How can one small protein fit a surface where aromatic rings sit among charged and polar groups? Covering the rings is favorable, but each polar group buried along with them loses its water and needs a new partner. That is the problem a nanobody faces on the helices and loops of this target, a DUF4020 domain-containing protein from Bacillaceae.

Target sequence: MIDVLTNILKNDRLDEYPLFEKFCSLKDKGLRKESFKALSSFIDEAETWDNHAQQNFACWLFALLETSDDIHHILVHPLEMDLLKPLLEAWMKTNPEDPRPYRWYGVFLNAENRVDYLNNALRLGGSNEQLSLLTLIDIHLNALWYSFHHISEDLYLGDIKEDQALLTKSRQLNNKVDCQQTRKSNNEQLNYYQDLLNDWMLFKEKQSKGFVEWCENKGRIYPWVKSYYYEK

Starting nanobody: EVQLVESGGGLVQPGRSLTLSCAASGFLRLGYGYGWYRQAPGKQRELVAAILERGTYYADSVKGRFTISRDNAKNSIYLQMNSLRPEDTALYYCAREERRLVGYDTVWGQGTQVTVSS

Here is the predicted structure of the unmutated complex.
Amino acid sequence: MIDVLTNILKNDRLDEYPLFEKFCSLKDKGLRKESFKALSSFIDEAETWDNHAQQNFACWLFALLETSDDIHHILVHPLEMDLLKPLLEAWMKTNPEDPRPYRWYGVFLNAENRVDYLNNALRLGGSNEQLSLLTLIDIHLNALWYSFHHISEDLYLGDIKEDQALLTKSRQLNNKVDCQQTRKSNNEQLNYYQDLLNDWMLFKEKQSKGFVEWCENKGRIYPWVKSYYYEK
Amino acid sequence: EVQLVESGGGLVQPGRSLTLSCAASGFLRLGYGYGWYRQAPGKQRELVAAILERGTYYADSVKGRFTISRDNAKNSIYLQMNSLRPEDTALYYCAREERRLVGYDTVWGQGTQVTVSS
Repeated sequence: MIDVLTNILKNDRLDEYPLFEKFCSLKDKGLRKESFKALSSFIDEAETWDNHAQQNFACWLFALLETSDDIHHILVHPLEMDLLKPLLEAWMKTNPEDPRPYRWYGVFLNAENRVDYLNNALRLGGSNEQLSLLTLIDIHLNALWYSFHHISEDLYLGDIKEDQALLTKSRQLNNKVDCQQTRKSNNEQLNYYQDLLNDWMLFKEKQSKGFVEWCENKGRIYPWVKSYYYEK
Repeated sequence: EVQLVESGGGLVQPGRSLTLSCAASGFLRLGYGYGWYRQAPGKQRELVAAILERGTYYADSVKGRFTISRDNAKNSIYLQMNSLRPEDTALYYCAREERRLVGYDTVWGQGTQVTVSS
């Protein structure tokens, strides 16, 4: 994907938002204090717009974010918290059948209950909500990763019933992913965590130490991660 | 780049309480794991408590006594330590952990000393 600043600065609609253009241009030049002042001015202006104008800006911006890398260069705290979050929340209230504010909230904003917003986007938009689907799967993969990332120390951080439910749900979601390469990559990660969970359940019932050796004696080799790092 | 700074350590008597704080220099993200680790002299660093989007974890030695919490508005992680025991004496570290395609990355704080003695 293209860097977010490059993607925005080349977009022919940017001149509709001259204060936002100033923010992006100054940010691109590394003029951080000046860019923040321009952003503050932009937010003040945007807060005077009616809902339609705010929604038009959000549609434009979020469409660019969906196809960009390094979005944190643009989604800085004042933009997210002072403009975008209130805007999307008002949109959900006035047009609750639109999947877009739920998608953008769940995918891009640092919000509590992201899963709920993503599930609402999926319910409302169906198979068109590929980004919501992929984001939800990634949230589940992060939870599974966390459960197992100390497993080489005989430490399982998860709950077996909850992790099995995450694996089952994630496979169901992954079946709906359009991109074959992404679907395959997700299945490989899910197989890895499923195998770990199954082996941990067998090991835990009979032993309390030596999971790595136990797995290797069964002929099962996992990429045990050097990231069990205690010296930094 | 995020930096983590712990505070709240000190010398306390057995049975007392302390609250450790971990201030992040950046915005706390829900996709990361956050944890408290401790290292007593001559021992390996051990995970004490962790908080992730889906829930919390506690080591058996601290269950029922310690509580981890997160305050996104203050970009802070807390460890409430109740009913402290001499064996809780350690250097306590805050950590943020991020999944990678292979392995994971950890950002560590500098540590804050907790000493439990009469």

All structures and binding outcomes here are computed, not measured. Residues are numbered sequentially along each chain, not by an antibody scheme. Each round compares a variant with the baseline, the best design so far, and every edit lies in one of the binder's recognition loops, CDR1 to CDR3.

## Round 1: position 103

Problem: If I put tyrosine in place of Gly103, does predicted binding go down?

Solution: Yes, it drops, so glycine stays. In CDR3, Gly103 only grazes target Trp145, Val225 and Ser227, whereas tyrosine rests against target Tyr228. The added contact may not repay the cost of fitting a ring into this loop.

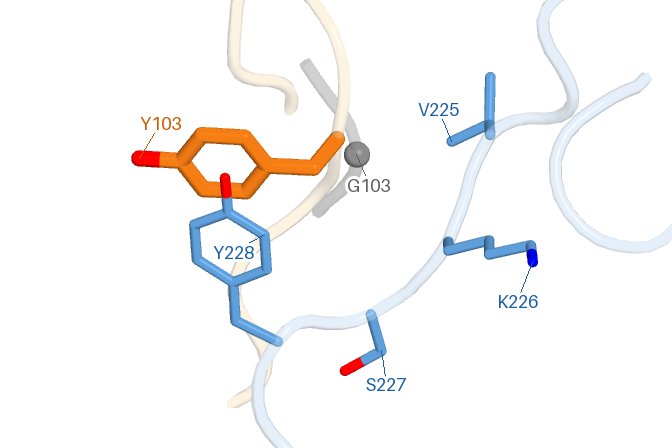
Tyrosine in place of Gly103 near target Val225 to Tyr228, with the old side chain gray, the new one orange and target residues blue. Only one of the repeated predictions is pictured each time, with dashes for its possible hydrogen bonds; the description keeps to bonds found in a majority of the models.

## Round 2: position 99

Problem: I can keep only variants predicted to bind better. Does tyrosine in place of Arg99 qualify?

Solution: It doesn't; predicted binding falls sharply. Arg99 in CDR3 forms a salt bridge with target Asp138, hydrogen-bonds to target Asn142 and Gln189, and lies against target Leu141 and Trp145. The tyrosine variant cannot be placed reliably, plausibly because a neutral ring cannot replace a flexible chain with a charged tip.

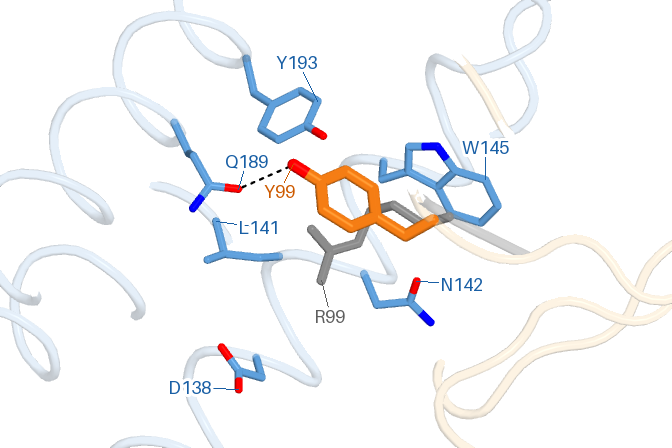
Tyrosine in place of Arg99, with target Asp138, Leu141, Asn142 and Trp145.

## Round 3: position 103

Problem: How does methionine in place of Gly103 stack up against the baseline?

Solution: Roughly level in predicted binding, so glycine remains. Methionine settles against target Val225. Elsewhere, gains such as binder Glu53 meeting target Arg114 and Ile139 may offset losses such as the hydrogen bond from binder Arg54 to target Ser147.

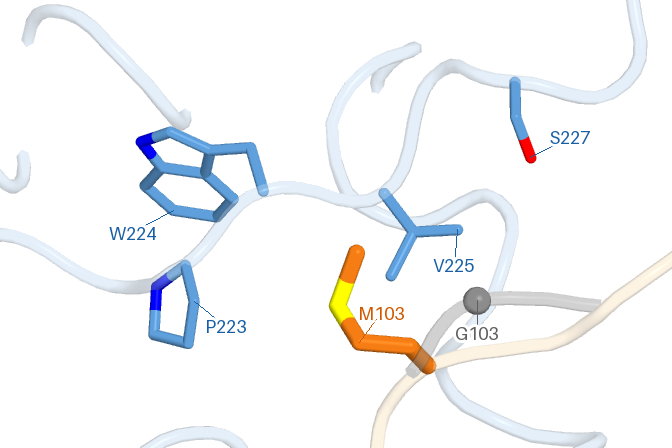
Methionine in place of Gly103, with target Trp224, Val225 and Ser227.

## Round 4: position 29

Problem: With tyrosine in place of Arg29, does modelled binding go down?

Solution: No, it goes up, and Tyr29 joins the baseline. Both side chains merely brush target Asn110 from CDR1, and tyrosine also skims target Arg114. Binder Phe27 moves from target His77 to His72, and binder Glu53 gains target Ile139, while binder Leu30 leaves target Arg114. The benefit may be indirect, through how the loop sits.

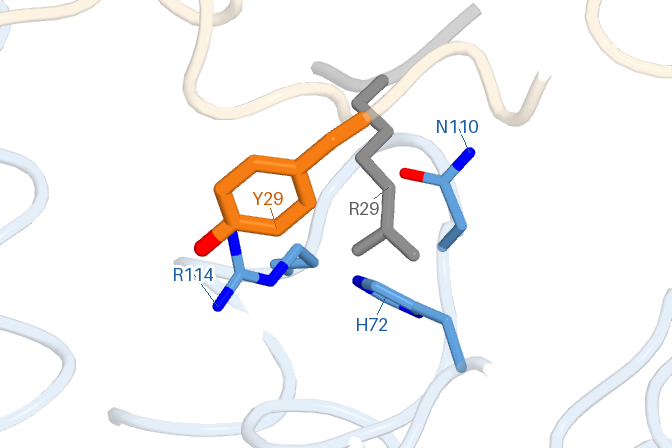
Tyrosine in place of Arg29, with target His72, Asn110 and Arg114.

## Round 5: position 29

Problem: Does aspartate in place of Tyr29 qualify as an improvement?

Solution: It doesn't; predicted binding goes down. Aspartate makes no lasting target contact. Binder Leu30 regains target Arg114, but it and binder Phe27 lose their hold on target Asn110, including a backbone hydrogen bond. This suggests that tyrosine helps position its neighbors.

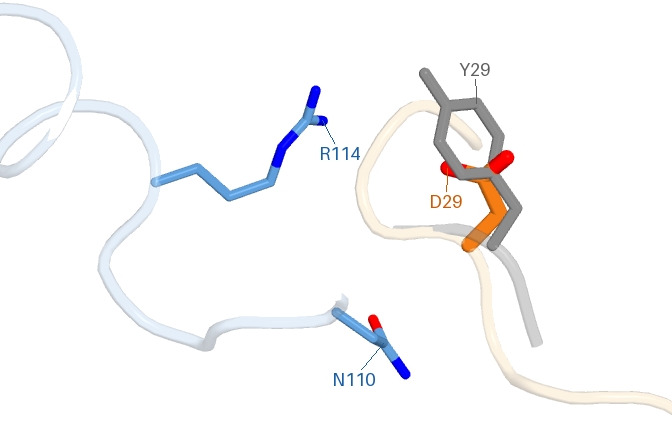
Aspartate in place of Tyr29, with target Asn110 and Arg114.

## Round 6: position 54

Problem: How does valine in place of Arg54 compare with the baseline?

Solution: About even in computed binding, so arginine stays. Valine preserves this CDR2 position's contact with target Ala143 but gives up a hydrogen bond to target Ser147 and a salt bridge with target Asp163. Those links may be worth little, or a new backbone hydrogen bond from binder Ala73 to target His77 may compensate.

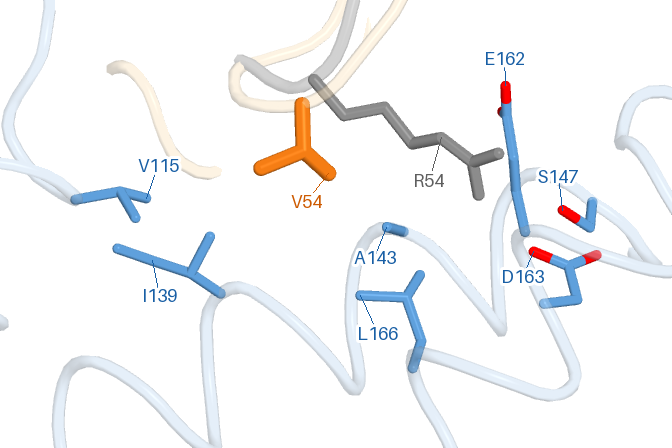
Valine in place of Arg54, with target Ala143, Ser147, Glu162 and Asp163.

## Round 7: position 29

Problem: If I introduce valine in place of Tyr29, does predicted binding fall?

Solution: Yes, it falls. Valine loses tyrosine's light touch on the target. As with aspartate, binder Leu30 recovers target Arg114 but loses its backbone hydrogen bond to target Asn110, which binder Phe27 also leaves. A short side chain, charged or nonpolar, seems to support CDR1 less well.

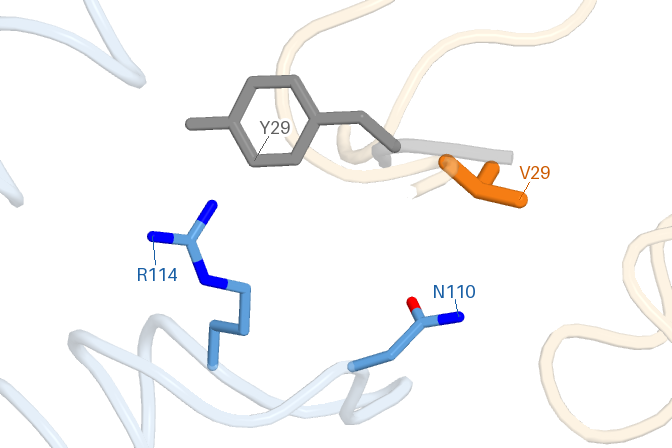
Valine in place of Tyr29, with target Asn110 and Arg114.

## Round 8: position 55

Problem: Only a gain earns a place in the design. Does serine in place of Gly55 qualify?

Solution: It qualifies; predicted binding rises, and Ser55 is carried forward. Glycine has no stable target contact, and serine only grazes target Tyr146. Binder Tyr37 gains packing against target His150, while binder Arg54 trades target Ala143 and Asp163 for Glu112. Serine may restrain CDR2, though the contacts give no clear explanation.

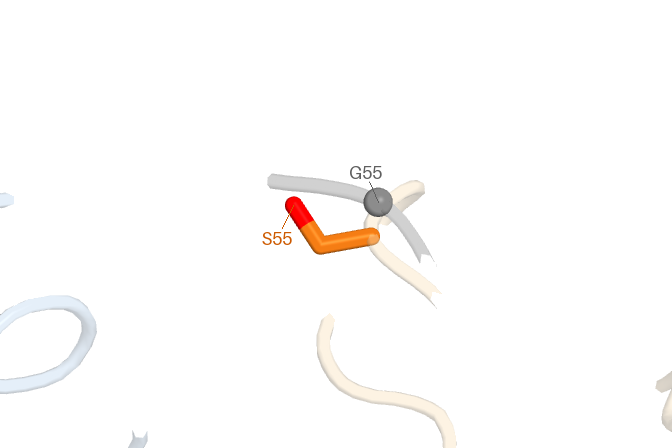
Serine in place of Gly55, with no target residue near enough to be drawn.

## Round 9: position 97

Problem: Where does histidine in place of Glu97 stand against the baseline?

Solution: Far behind it in predicted binding. Glu97 in CDR3 lies against target Trp145 and hydrogen-bonds to target His149. With histidine, no dependable bound arrangement emerges. The carboxylate probably suits the target histidine in a way that another imidazole ring cannot match.

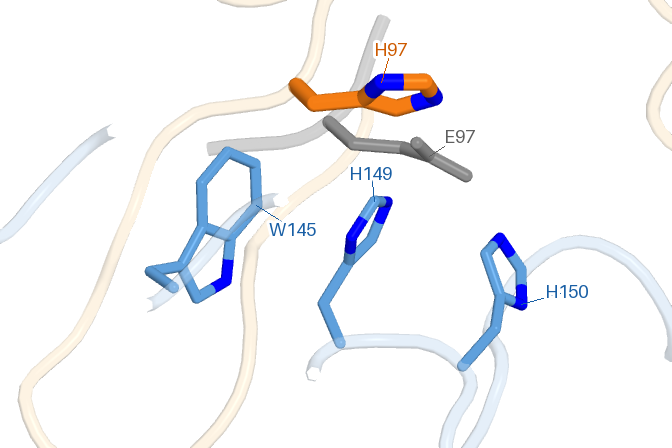
Histidine in place of Glu97, with target Trp145, His149 and His150.

## Round 10: position 99

Problem: Does methionine in place of Arg99 lower modelled binding?

Solution: Yes, it drops. Methionine still leans on target Trp145, but loses the salt bridge to target Asp138 and the contacts with target Leu141 and Asn142. It appears to mimic part of arginine's nonpolar stem while offering no substitute for the tip.

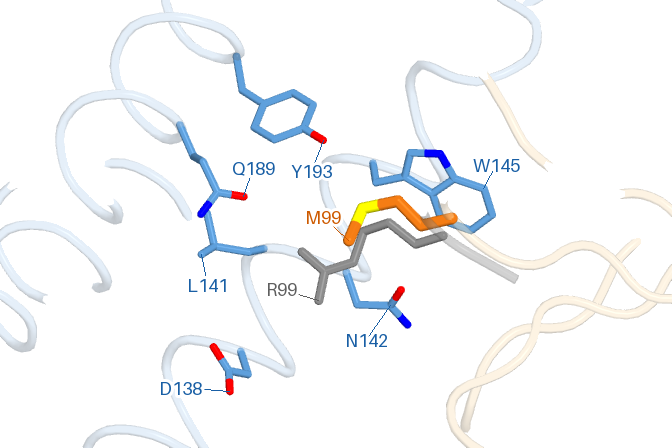
Methionine in place of Arg99, with target Asp138, Leu141, Asn142 and Trp145.

## Round 11: position 54

Problem: Does histidine in place of Arg54 make the cut as an improvement?

Solution: It doesn't; predicted binding is flat. Arginine now rests against target Glu112, whereas histidine scarcely reaches that residue or target Asn113. Binder Ile51 gains a backbone hydrogen bond to target Tyr146 as binder Phe27 leaves target His72. Again the position seems tolerant.

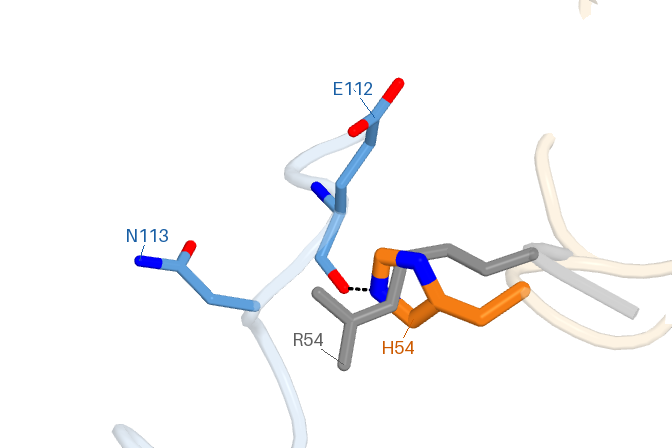
Histidine in place of Arg54, with target Glu112 and Asn113.

## Round 12: position 28

Problem: How does threonine in place of Leu28 fare against the baseline?

Solution: Ahead of it in predicted binding, so Thr28 is kept. Both residues hydrogen-bond to target Asn110 through the CDR1 backbone, but the binder now sits differently. Its Leu30 gains target Arg114, its Leu47 gains target Leu155, and its Arg54 forms a salt bridge with target Glu112, while its Phe27 leaves target Asn110. The gain probably comes from this repositioning.

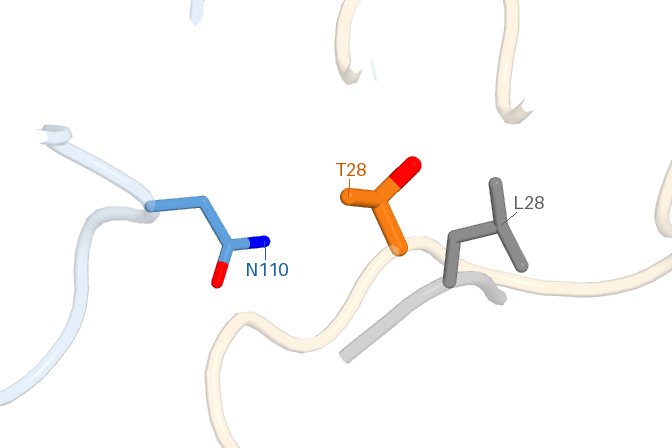
Threonine in place of Leu28, with target Asn110.

## Round 13: position 99

Problem: If I try phenylalanine in place of Arg99, does predicted binding go down?

Solution: Yes, steeply. Of arginine's partners, phenylalanine retains only target Trp145. The binder also shifts, and its Leu30 loses target Ala111 and Arg114 and the backbone hydrogen bond to target Asn110. A rigid ring seems to add a poor fit to the loss of charge.

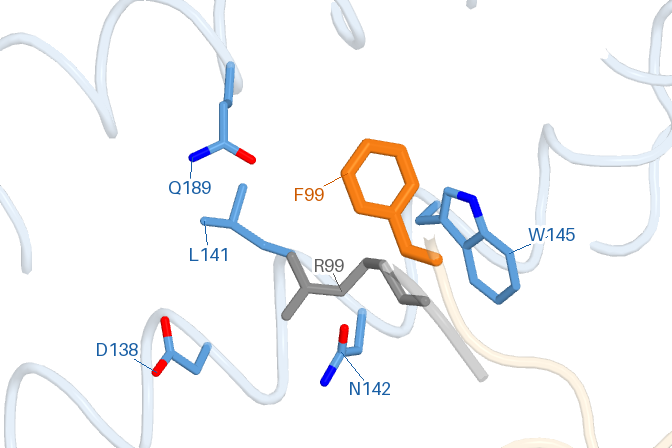
Phenylalanine in place of Arg99, with target Asp138, Leu141, Asn142 and Trp145.

## Round 14: position 31

Problem: If only gains count, does histidine in place of Gly31 qualify?

Solution: It doesn't; computed binding declines. The backbone hydrogen bond from this CDR1 position to target Asn142 survives. However, binder Arg54 loses its salt bridge with target Glu112, and binder Glu97 its packing against target His149, so the added bulk may disturb the wider fit.

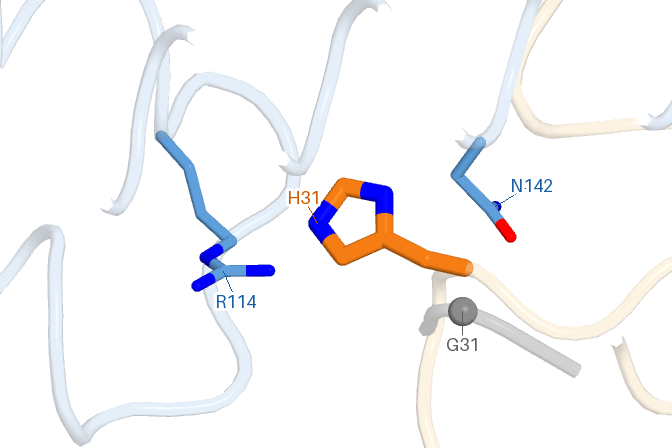
Histidine in place of Gly31, with target Arg114 and Asn142.

## Round 15: position 103

Problem: How does isoleucine in place of Gly103 stack up against the baseline?

Solution: Behind it in predicted binding. Isoleucine presses against target Tyr228, which glycine only skims, and binder Val102 gains a backbone hydrogen bond with target Lys226. Yet the contacts gained with Thr28 disappear. Both edits here that press on Tyr228 fare worse, suggesting that bulk in that direction is costly.

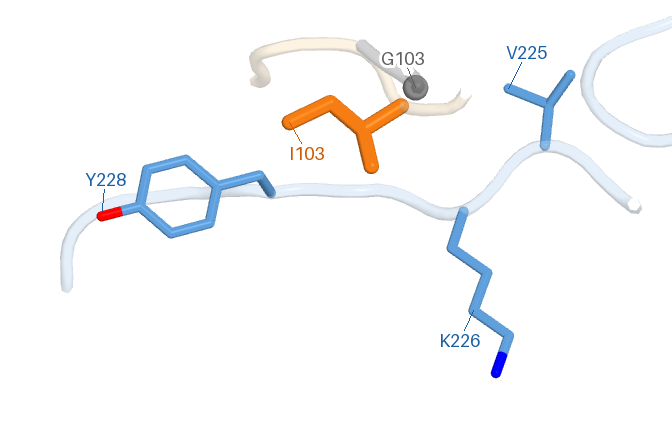
Isoleucine in place of Gly103, with target Val225, Lys226 and Tyr228.

## What does this target want from a binder?

The best design overall carries Thr28, Tyr29 and Ser55. It is predicted to bind far better than the start, with a confidently modelled interface.

Final nanobody: EVQLVESGGGLVQPGRSLTLSCAASGFTYLGYGYGWYRQAPGKQRELVAAILERSTYYADSVKGRFTISRDNAKNSIYLQMNSLRPEDTALYYCAREERRLVGYDTVWGQGTQVTVSS

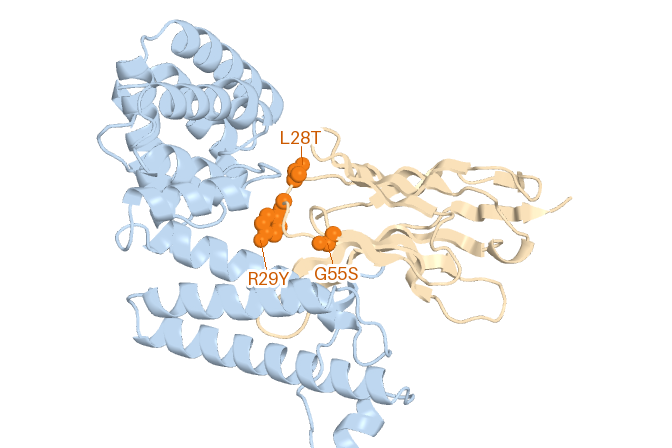
The final complex, with the target pale blue, the binder pale orange and side chains that differ from the start as orange spheres.

The predictions favor charged anchors in CDR3. Binder Arg99 pairs with target Asp138 while lying along target Trp145, and binder Glu97 hydrogen-bonds to target His149. Aromatic and nonpolar contacts, untested by these edits, surround them: binder Tyr104 covers target Trp145 and His149, binder Ala50 and Leu52 meet target Tyr146, and binder Leu47 and Tyr57 meet target Leu157.

The predictions also favor threonine at binder position 28, tyrosine at 29 and serine at 55, apparently for how they seat the loops, with CDR1 keeping its backbone hydrogen bonds to target Asn110. Position 54 tolerates valine or histidine in the baselines tried. The edits to avoid are neutral replacements for Arg99, especially rings, histidine at 97 or 31, short side chains at 29, and tyrosine or isoleucine at 103.